Side-chain preferences of a minibinder against a Microbacteriaceae polyketide cyclase/dehydrase

The target is a polyketide cyclase/dehydrase from Microbacteriaceae. Its site consists mainly of strands bearing hydrophobic and basic side chains, bordered by loops and a stretch of helix. A 72-residue minibinder lays two helices across this surface. All structures and binding outcomes here are computed predictions, and none comes from an assay.

Target sequence: MIAEREERAATSRWERRVVVDATVRHPVEAVFPYLSDPTRWHDFAPAVAFRAQIDHGPPRVGTRWMATDRIGPFRIHFIDTLDLLDEGRRVVWLSSAPWNSRVEYACVGSGAQTRIRAEYSGKLSGSLRWQLGWMPDLATHWILAQDFRRLDRLLTERARAAGRWQGRHPPAEAGAEATHEG

Starting binder: GVTQEQLDALLEKFKKISEKLKKTFMGLSRADAAAGGDEERKDEIRKQKVALLDIMMAHTVASRTTYAILAQ

Folding the sequences together gives this model.
């Protein structure tokens, strides 16, 4: 097997194309709801200041969300749209100008773990194009990877607070495994 | 020229405007929840949310443009 990753180089400095693979030590039933519900993103993604649903009713393909990102001192307001939802497996988000981006989260559950593949592409517009267009794809990759590490920690903390944590290879501190779960 | 202190004060004003717009948006979300099954009212609230978001996106452009000009 060739270990090469089809890491697509950005076609120009205004375009971003990034793939991140991460493993989160929680079952897909715990992980996927955080990827498919924008109101939860601020809990693990520091750049996300706020998300709130625009269209009423349960989210479906086409449902829109008011979005605010925090970039240094700036607040960037835009629209996130749910473009695809394959529950527990894949979700696709489209972000309007100035990001003009698409991100796909694909999940494969393996017992107590979930492997996530995030495929991000985007094209900055307006003055943001000039201010951030020099930022390399590696910085975008690093940000996404950190978000998944934060998600892993968040879910671990919430499971421990609820008395449900029982990592599949319990660490030394997991003596709480003796709590009755079944 | 424009001092860093003046730029910081301007950025704080922009952030306060963003927070007020967010508060207004959240008020519309509470009204939507309070409307229950009144679909006509919920649709009117959705239209108001879209109109507010247009204002928020215009604020994004204006604040970044103003800052870029003054920070040169």

Each candidate is compared with the reference, the best design so far, which is initially the starting binder. Edited residues always belong to the binder.

1. With glutamate in place of Lys22, computed binding goes up sharply. The lysine, on the first helix, rests only against target Phe50. Glutamate keeps that contact, reaches target His77, hydrogen-bonds to target Thr68 and forms a salt bridge with target Arg75, as binder Glu19 now does too. A negative charge appears to suit this basic patch, and the candidate becomes the reference.

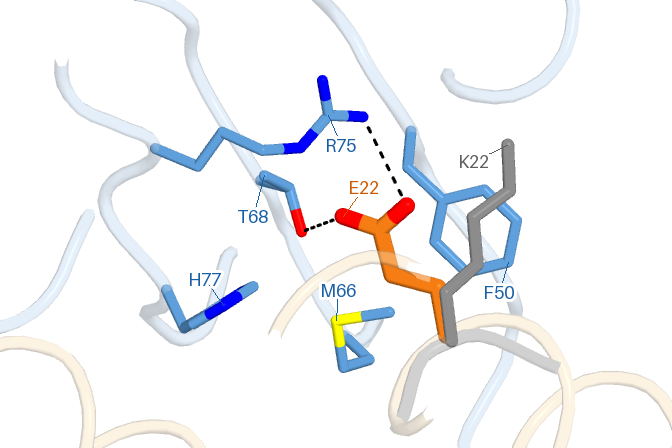
Glutamate (orange) in place of Lys22 (gray), with target residues including Phe50, Thr68, Arg75 and His77 in blue. In every panel, a dashed line is a polar contact in that particular model; the text counts only contacts that most of the models share.

2. Glutamine in place of Glu19, together with leucine in place of Met56, ranks worse. Glutamine gives up the salt bridge and only grazes target Arg75, while leucine retains methionine's partners, target Met66 and His77. Either the lost charge or the branched shape of leucine could be responsible, and neither edit is kept.

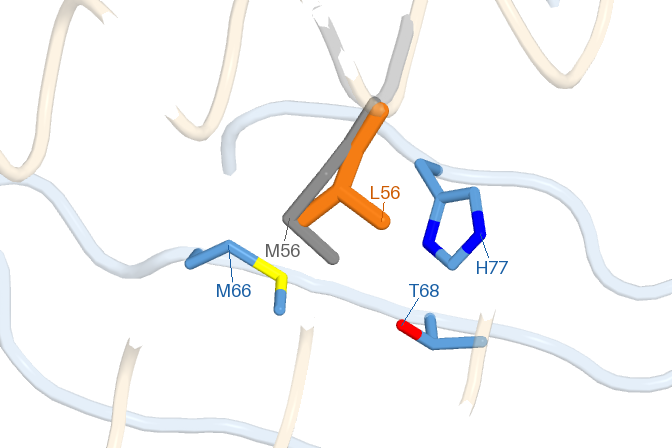
Leucine in place of Met56, beside target Met66, Thr68 and His77.

3. Serine in place of Glu22 gives much lower predicted affinity. It still meets target Phe50 but loses target Thr68, Arg75 and His77, and some contacts along the binder's second helix also lapse. A small polar group evidently cannot stand in for the carboxylate, so glutamate stays.

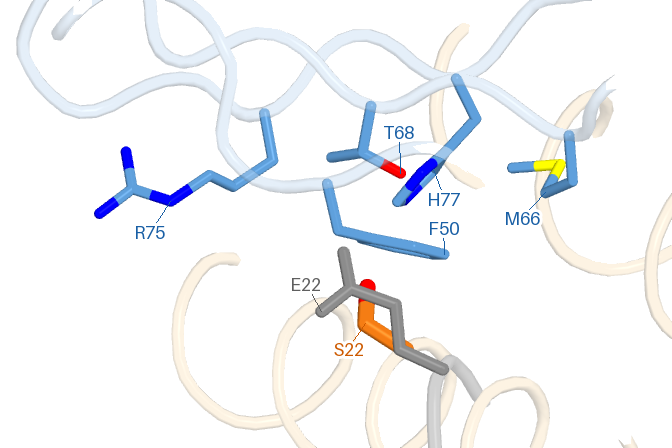
Serine in place of Glu22, near target Phe50, Thr68, Arg75 and His77.

4. Threonine in place of the binder's Arg64 is predicted to stabilize the complex. Both side chains lie against target Phe74 and Leu128, but threonine adds hydrogen bonds to target Ser127, as does the backbone of binder Thr65. A compact, uncharged residue may fit these hydrophobic neighbours better, whether or not the new bonds contribute. The edit is carried forward.

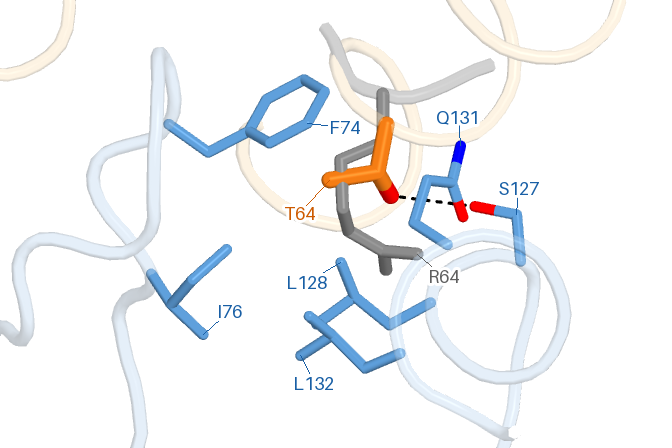
Threonine in place of binder Arg64, with target Phe74, Ile76, Ser127 and Leu128.

5. With arginine in place of Ser18, the candidate ranks far worse and is set aside. Serine sits against target Arg75 and hydrogen-bonds to target His77, whereas the arginine cannot be placed reliably. Crowding and charge repulsion are plausible causes, though there are no dependable contacts to confirm them.

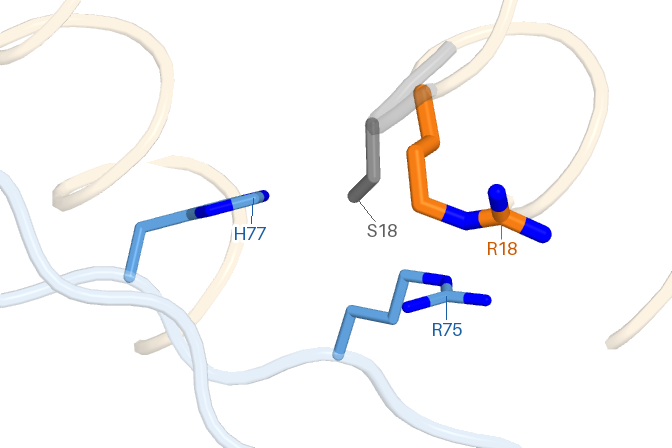
Arginine in place of Ser18, with target Arg75 and His77.

6. Tyrosine in place of Phe25 is expected to hurt. The ring stays on target Ala52 and Met66, adding target Phe50 and a hydrogen bond to the backbone of target Gln53, while binder Thr64 loses target Leu128. Burying a hydroxyl in this hydrophobic patch may cost more than the bond returns. Phenylalanine is retained.

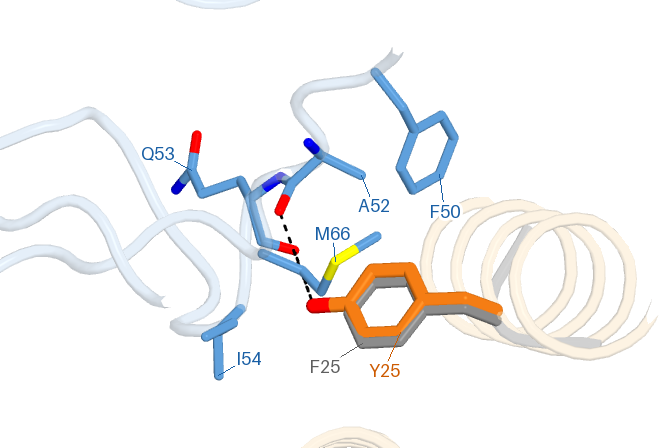
Tyrosine in place of Phe25, among target Phe50, Ala52, Gln53 and Met66.

7. For leucine in place of Phe25 and threonine in place of Asp32, computed binding goes down. Leucine keeps target Ala52 and Met66 and gains target Phe50, but threonine forfeits aspartate's hydrogen bond to target His56. The loss of the aromatic ring cannot be separated from the loss of that bond, and the reference stands.

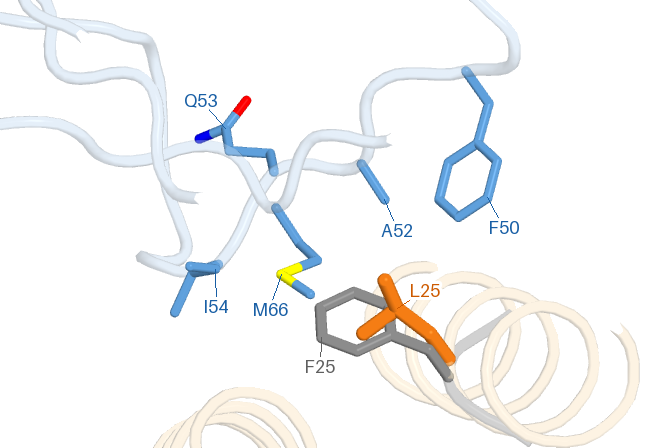
Leucine in place of Phe25, among target Phe50, Ala52, Ile54 and Met66.

8. Glutamate in place of Asp43 leaves predicted affinity about the same. A backbone hydrogen bond from this second-helix position to target His56 gives way to a faint contact, which suggests that the bond contributes little. The edit is not adopted.

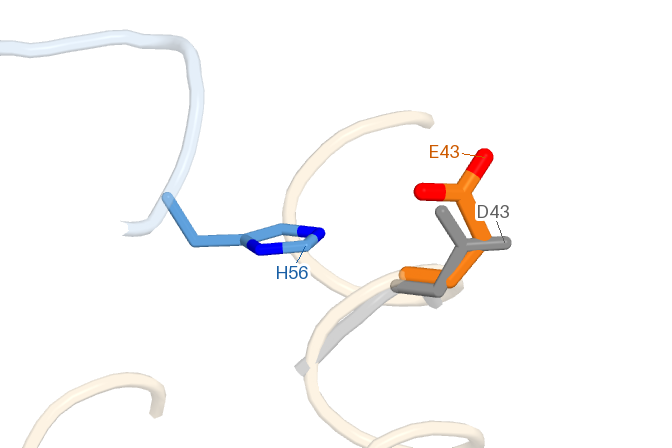
Glutamate in place of Asp43, near target His56.

9. Tryptophan in place of Val50, with asparagine in place of Met56, is predicted to destabilize the complex greatly. Valine hardly reaches the target, whereas tryptophan lies against target Arg64 and Ile79. Asparagine keeps target His77 but loses target Met66, and on the first helix binder Leu11, Glu19 and Glu22 each lose some packing. The bulky ring may shift the binder, or the polar amide may leave a hydrophobic surface poorly covered. Both edits are dropped.

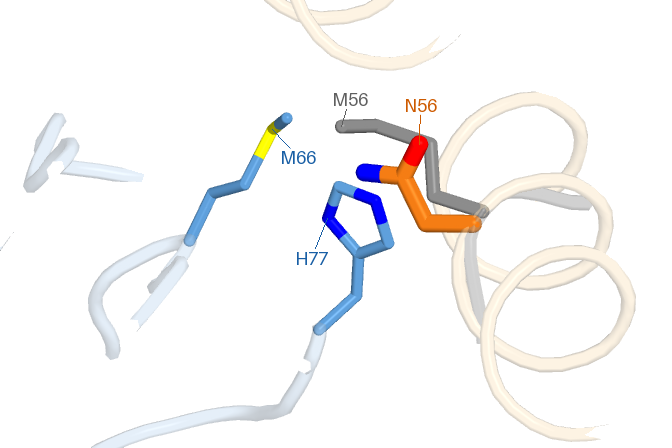
Asparagine in place of Met56, beside target Met66 and His77.

10. Glycine in place of Thr65 ranks about level with the reference, which is retained. The hydrogen bonds to target Ser127 disappear from both this position and binder Thr64. The advantage of Thr64 therefore probably owes more to its size or neutrality than to those bonds.

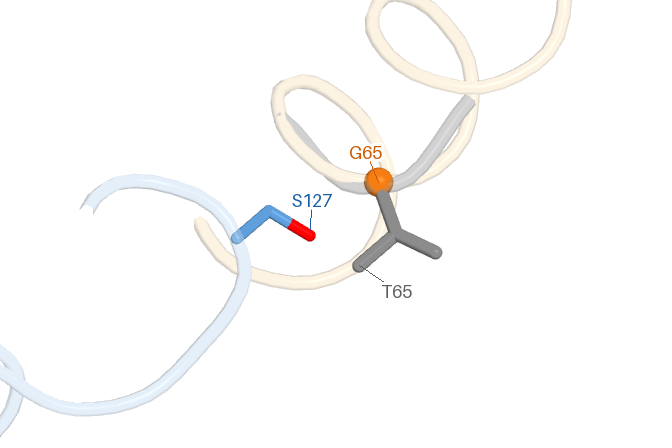
Glycine in place of Thr65, near target Ser127.

11. With alanine in place of Lys49 and glycine in place of Ala68, predicted affinity is much lower. Lysine's contact with target Ile54 and its hydrogen bond to the backbone of target Gln53 vanish, while binder position 68 remains at the fringe. Binder Gln72 gains target Trp130, but binder Glu19, Glu22 and Lys42 lose contacts. Removing the lysine may matter, or glycine may loosen the helix, and neither edit is kept.

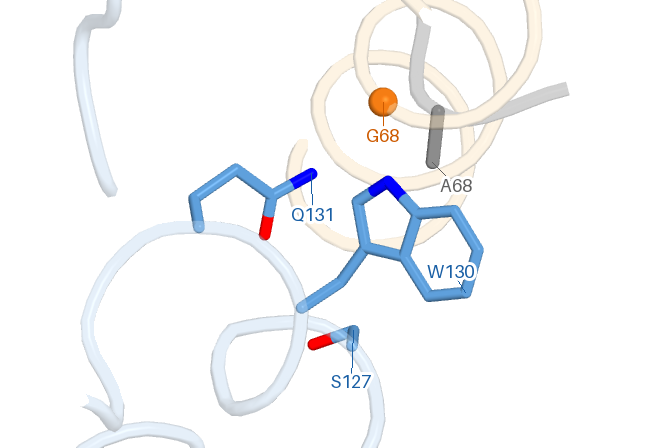
Glycine in place of Ala68, near target Ser127, Trp130 and Gln131.

12. Threonine in place of Arg46, combined with alanine in place of Leu53, is expected to help. The arginine lies on target Ile54 and His56 but brings its positive charge near target Arg64, whereas threonine only skims the loop. Alanine keeps target Met66 and gives up target Ile79. Elsewhere, binder Phe25 gains target Phe50 and Ile54, and binder Glu19 recovers its salt bridge. Reduced repulsion and closer seating are both possible explanations, and the pair enters the reference together.

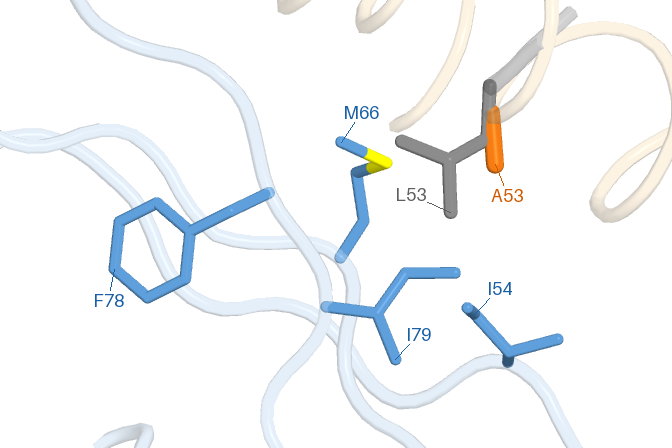
Alanine in place of Leu53, with target Ile54, Met66, Phe78 and Ile79.

13. Serine in place of Lys49 makes little difference to computed binding and is not adopted. It loses the hydrogen bond to target Gln53 and scarcely reaches target Ile54. Lysine thus seems dispensable here, which casts suspicion on the glycine of candidate 11, although both the replacement and the reference differ.

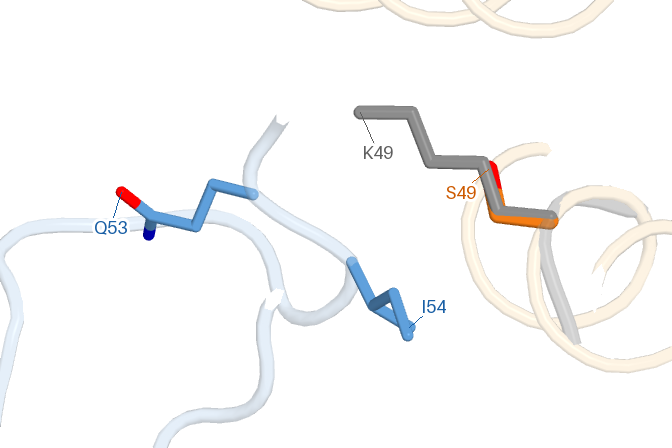
Serine in place of Lys49, near target Gln53 and Ile54.

14. Aspartate in place of Glu22 and arginine in place of Tyr67 together rank about the same as the reference, which stays. Aspartate loses target His77 but preserves the hydrogen bond to target Thr68 and the salt bridge to target Arg75. Arginine, like tyrosine, rests on target Phe74. Binder Glu19 loses its salt bridge, while binder Ser18 gains a hydrogen bond to target Arg75. Set beside lysine and serine at position 22, this suggests that the carboxylate matters more than chain length.

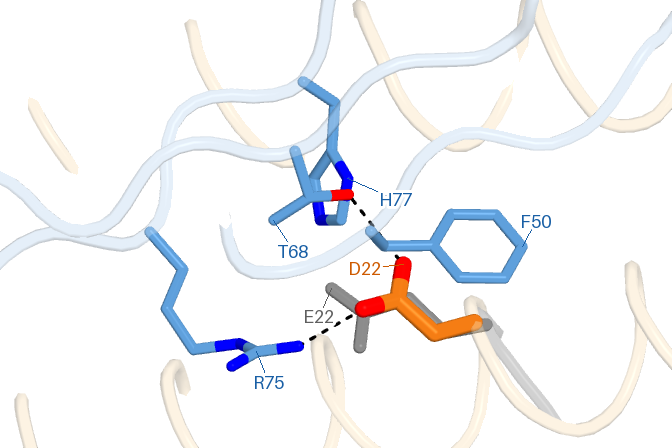
Aspartate in place of Glu22, with target Phe50, Thr68, Arg75 and His77.

15. With tyrosine in place of Leu11, predicted affinity is essentially unchanged. Either side chain covers target Pro73 and Phe74, so the larger ring appears to add nothing to the hydrophobic contact already present. Leucine remains.

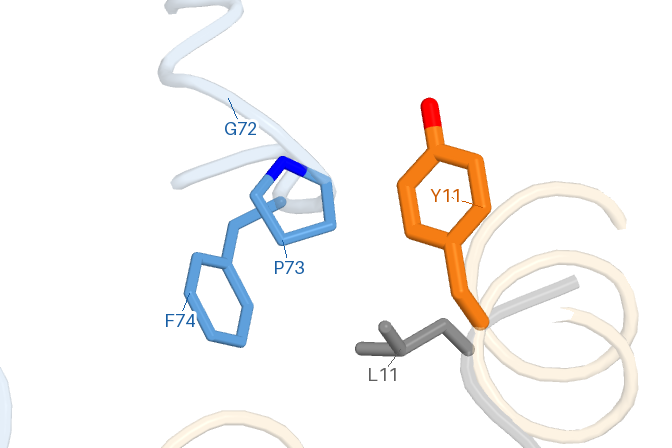
Tyrosine in place of Leu11, beside target Gly72, Pro73 and Phe74.

16. Aspartate in place of Gly37 is expected neither to help nor to hurt. The position lies in the loop between the binder's helices and makes no lasting contact with the target in either form. The reference keeps glycine.

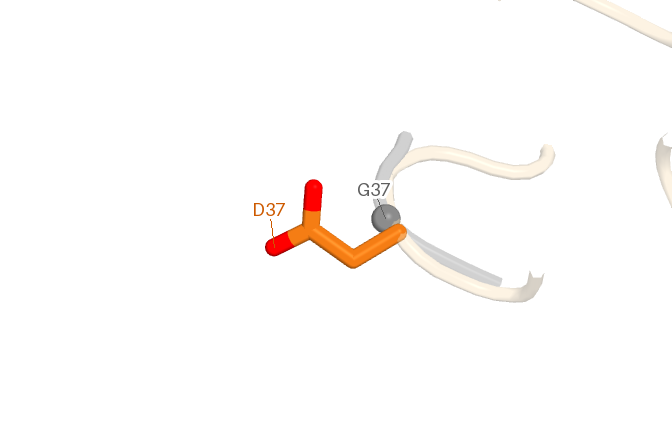
Aspartate in place of Gly37, with no target residue close enough to be drawn.

17. For lysine in place of Glu39 and phenylalanine in place of Tyr67, computed binding holds about steady. Lysine loses only a marginal contact with target His56, and phenylalanine still meets target Phe74, suggesting that the tyrosine hydroxyl is unnecessary. Neither edit is carried forward.

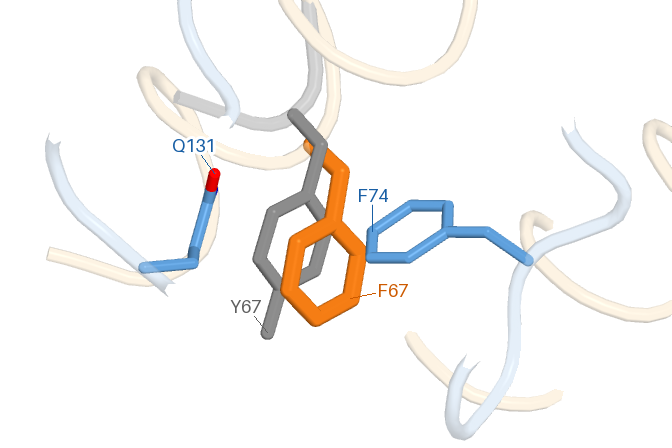
Phenylalanine in place of Tyr67, near target Phe74 and Gln131.

18. Leucine in place of both Val50 and Thr60 leaves the predicted stability of the complex much as it is. Binder Leu50 makes fuller contact with target Ile54. Binder Leu60 keeps target Ile76 and exchanges a hydrogen bond to the backbone of target His77 for packing against that residue and target Pro98, while binder Glu22 loses the same histidine. Gains and losses may cancel, and the reference stands.

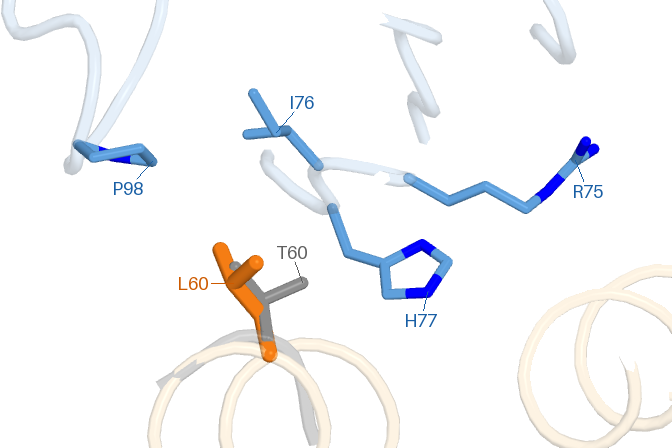
Leucine in place of Thr60, with target Arg75, Ile76, His77 and Pro98.

The best design overall is candidate 12, which ranks far better than the starting binder and has a confidently predicted interface. It carries glutamate in place of Lys22, alanine in place of Leu53, and threonine in place of both Arg46 and Arg64.

Final binder: GVTQEQLDALLEKFKKISEKLEKTFMGLSRADAAAGGDEERKDEITKQKVALADIMMAHTVASTTTYAILAQ

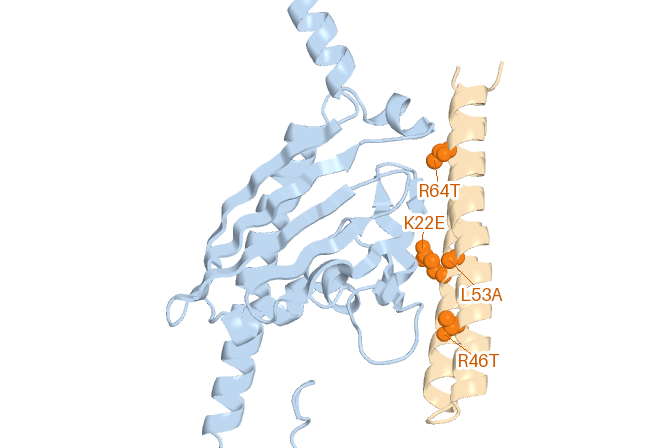
The final complex, with the target in pale blue, the binder in pale orange and the side chains that differ from the start as orange spheres.

The predictions most clearly favor an acidic side chain at binder position 22, facing target Arg75 and Thr68, with a small polar residue such as serine nearby at 18. Hydrophobic contacts surround this centre: binder Phe25 covers target Phe50, Ala52, Ile54 and Met66, binder Met56 meets target Met66 and His77, and binder Met57, which is never varied, lies on target Phe78 and Ile79. On the second helix, the predictions prefer threonine to arginine at 64 and favor Thr46 and Ala53 as a pair. Binder positions 11 and 67 tolerate different large side chains against target Phe74.

The predictions argue against positive charge at binder positions 18 and 22, serine at 22 and tyrosine at 25. Leucine at 25, replacements for Met56, tryptophan at 50 and glycine at 68 also warrant caution, although each ranks worse only in the company of another edit.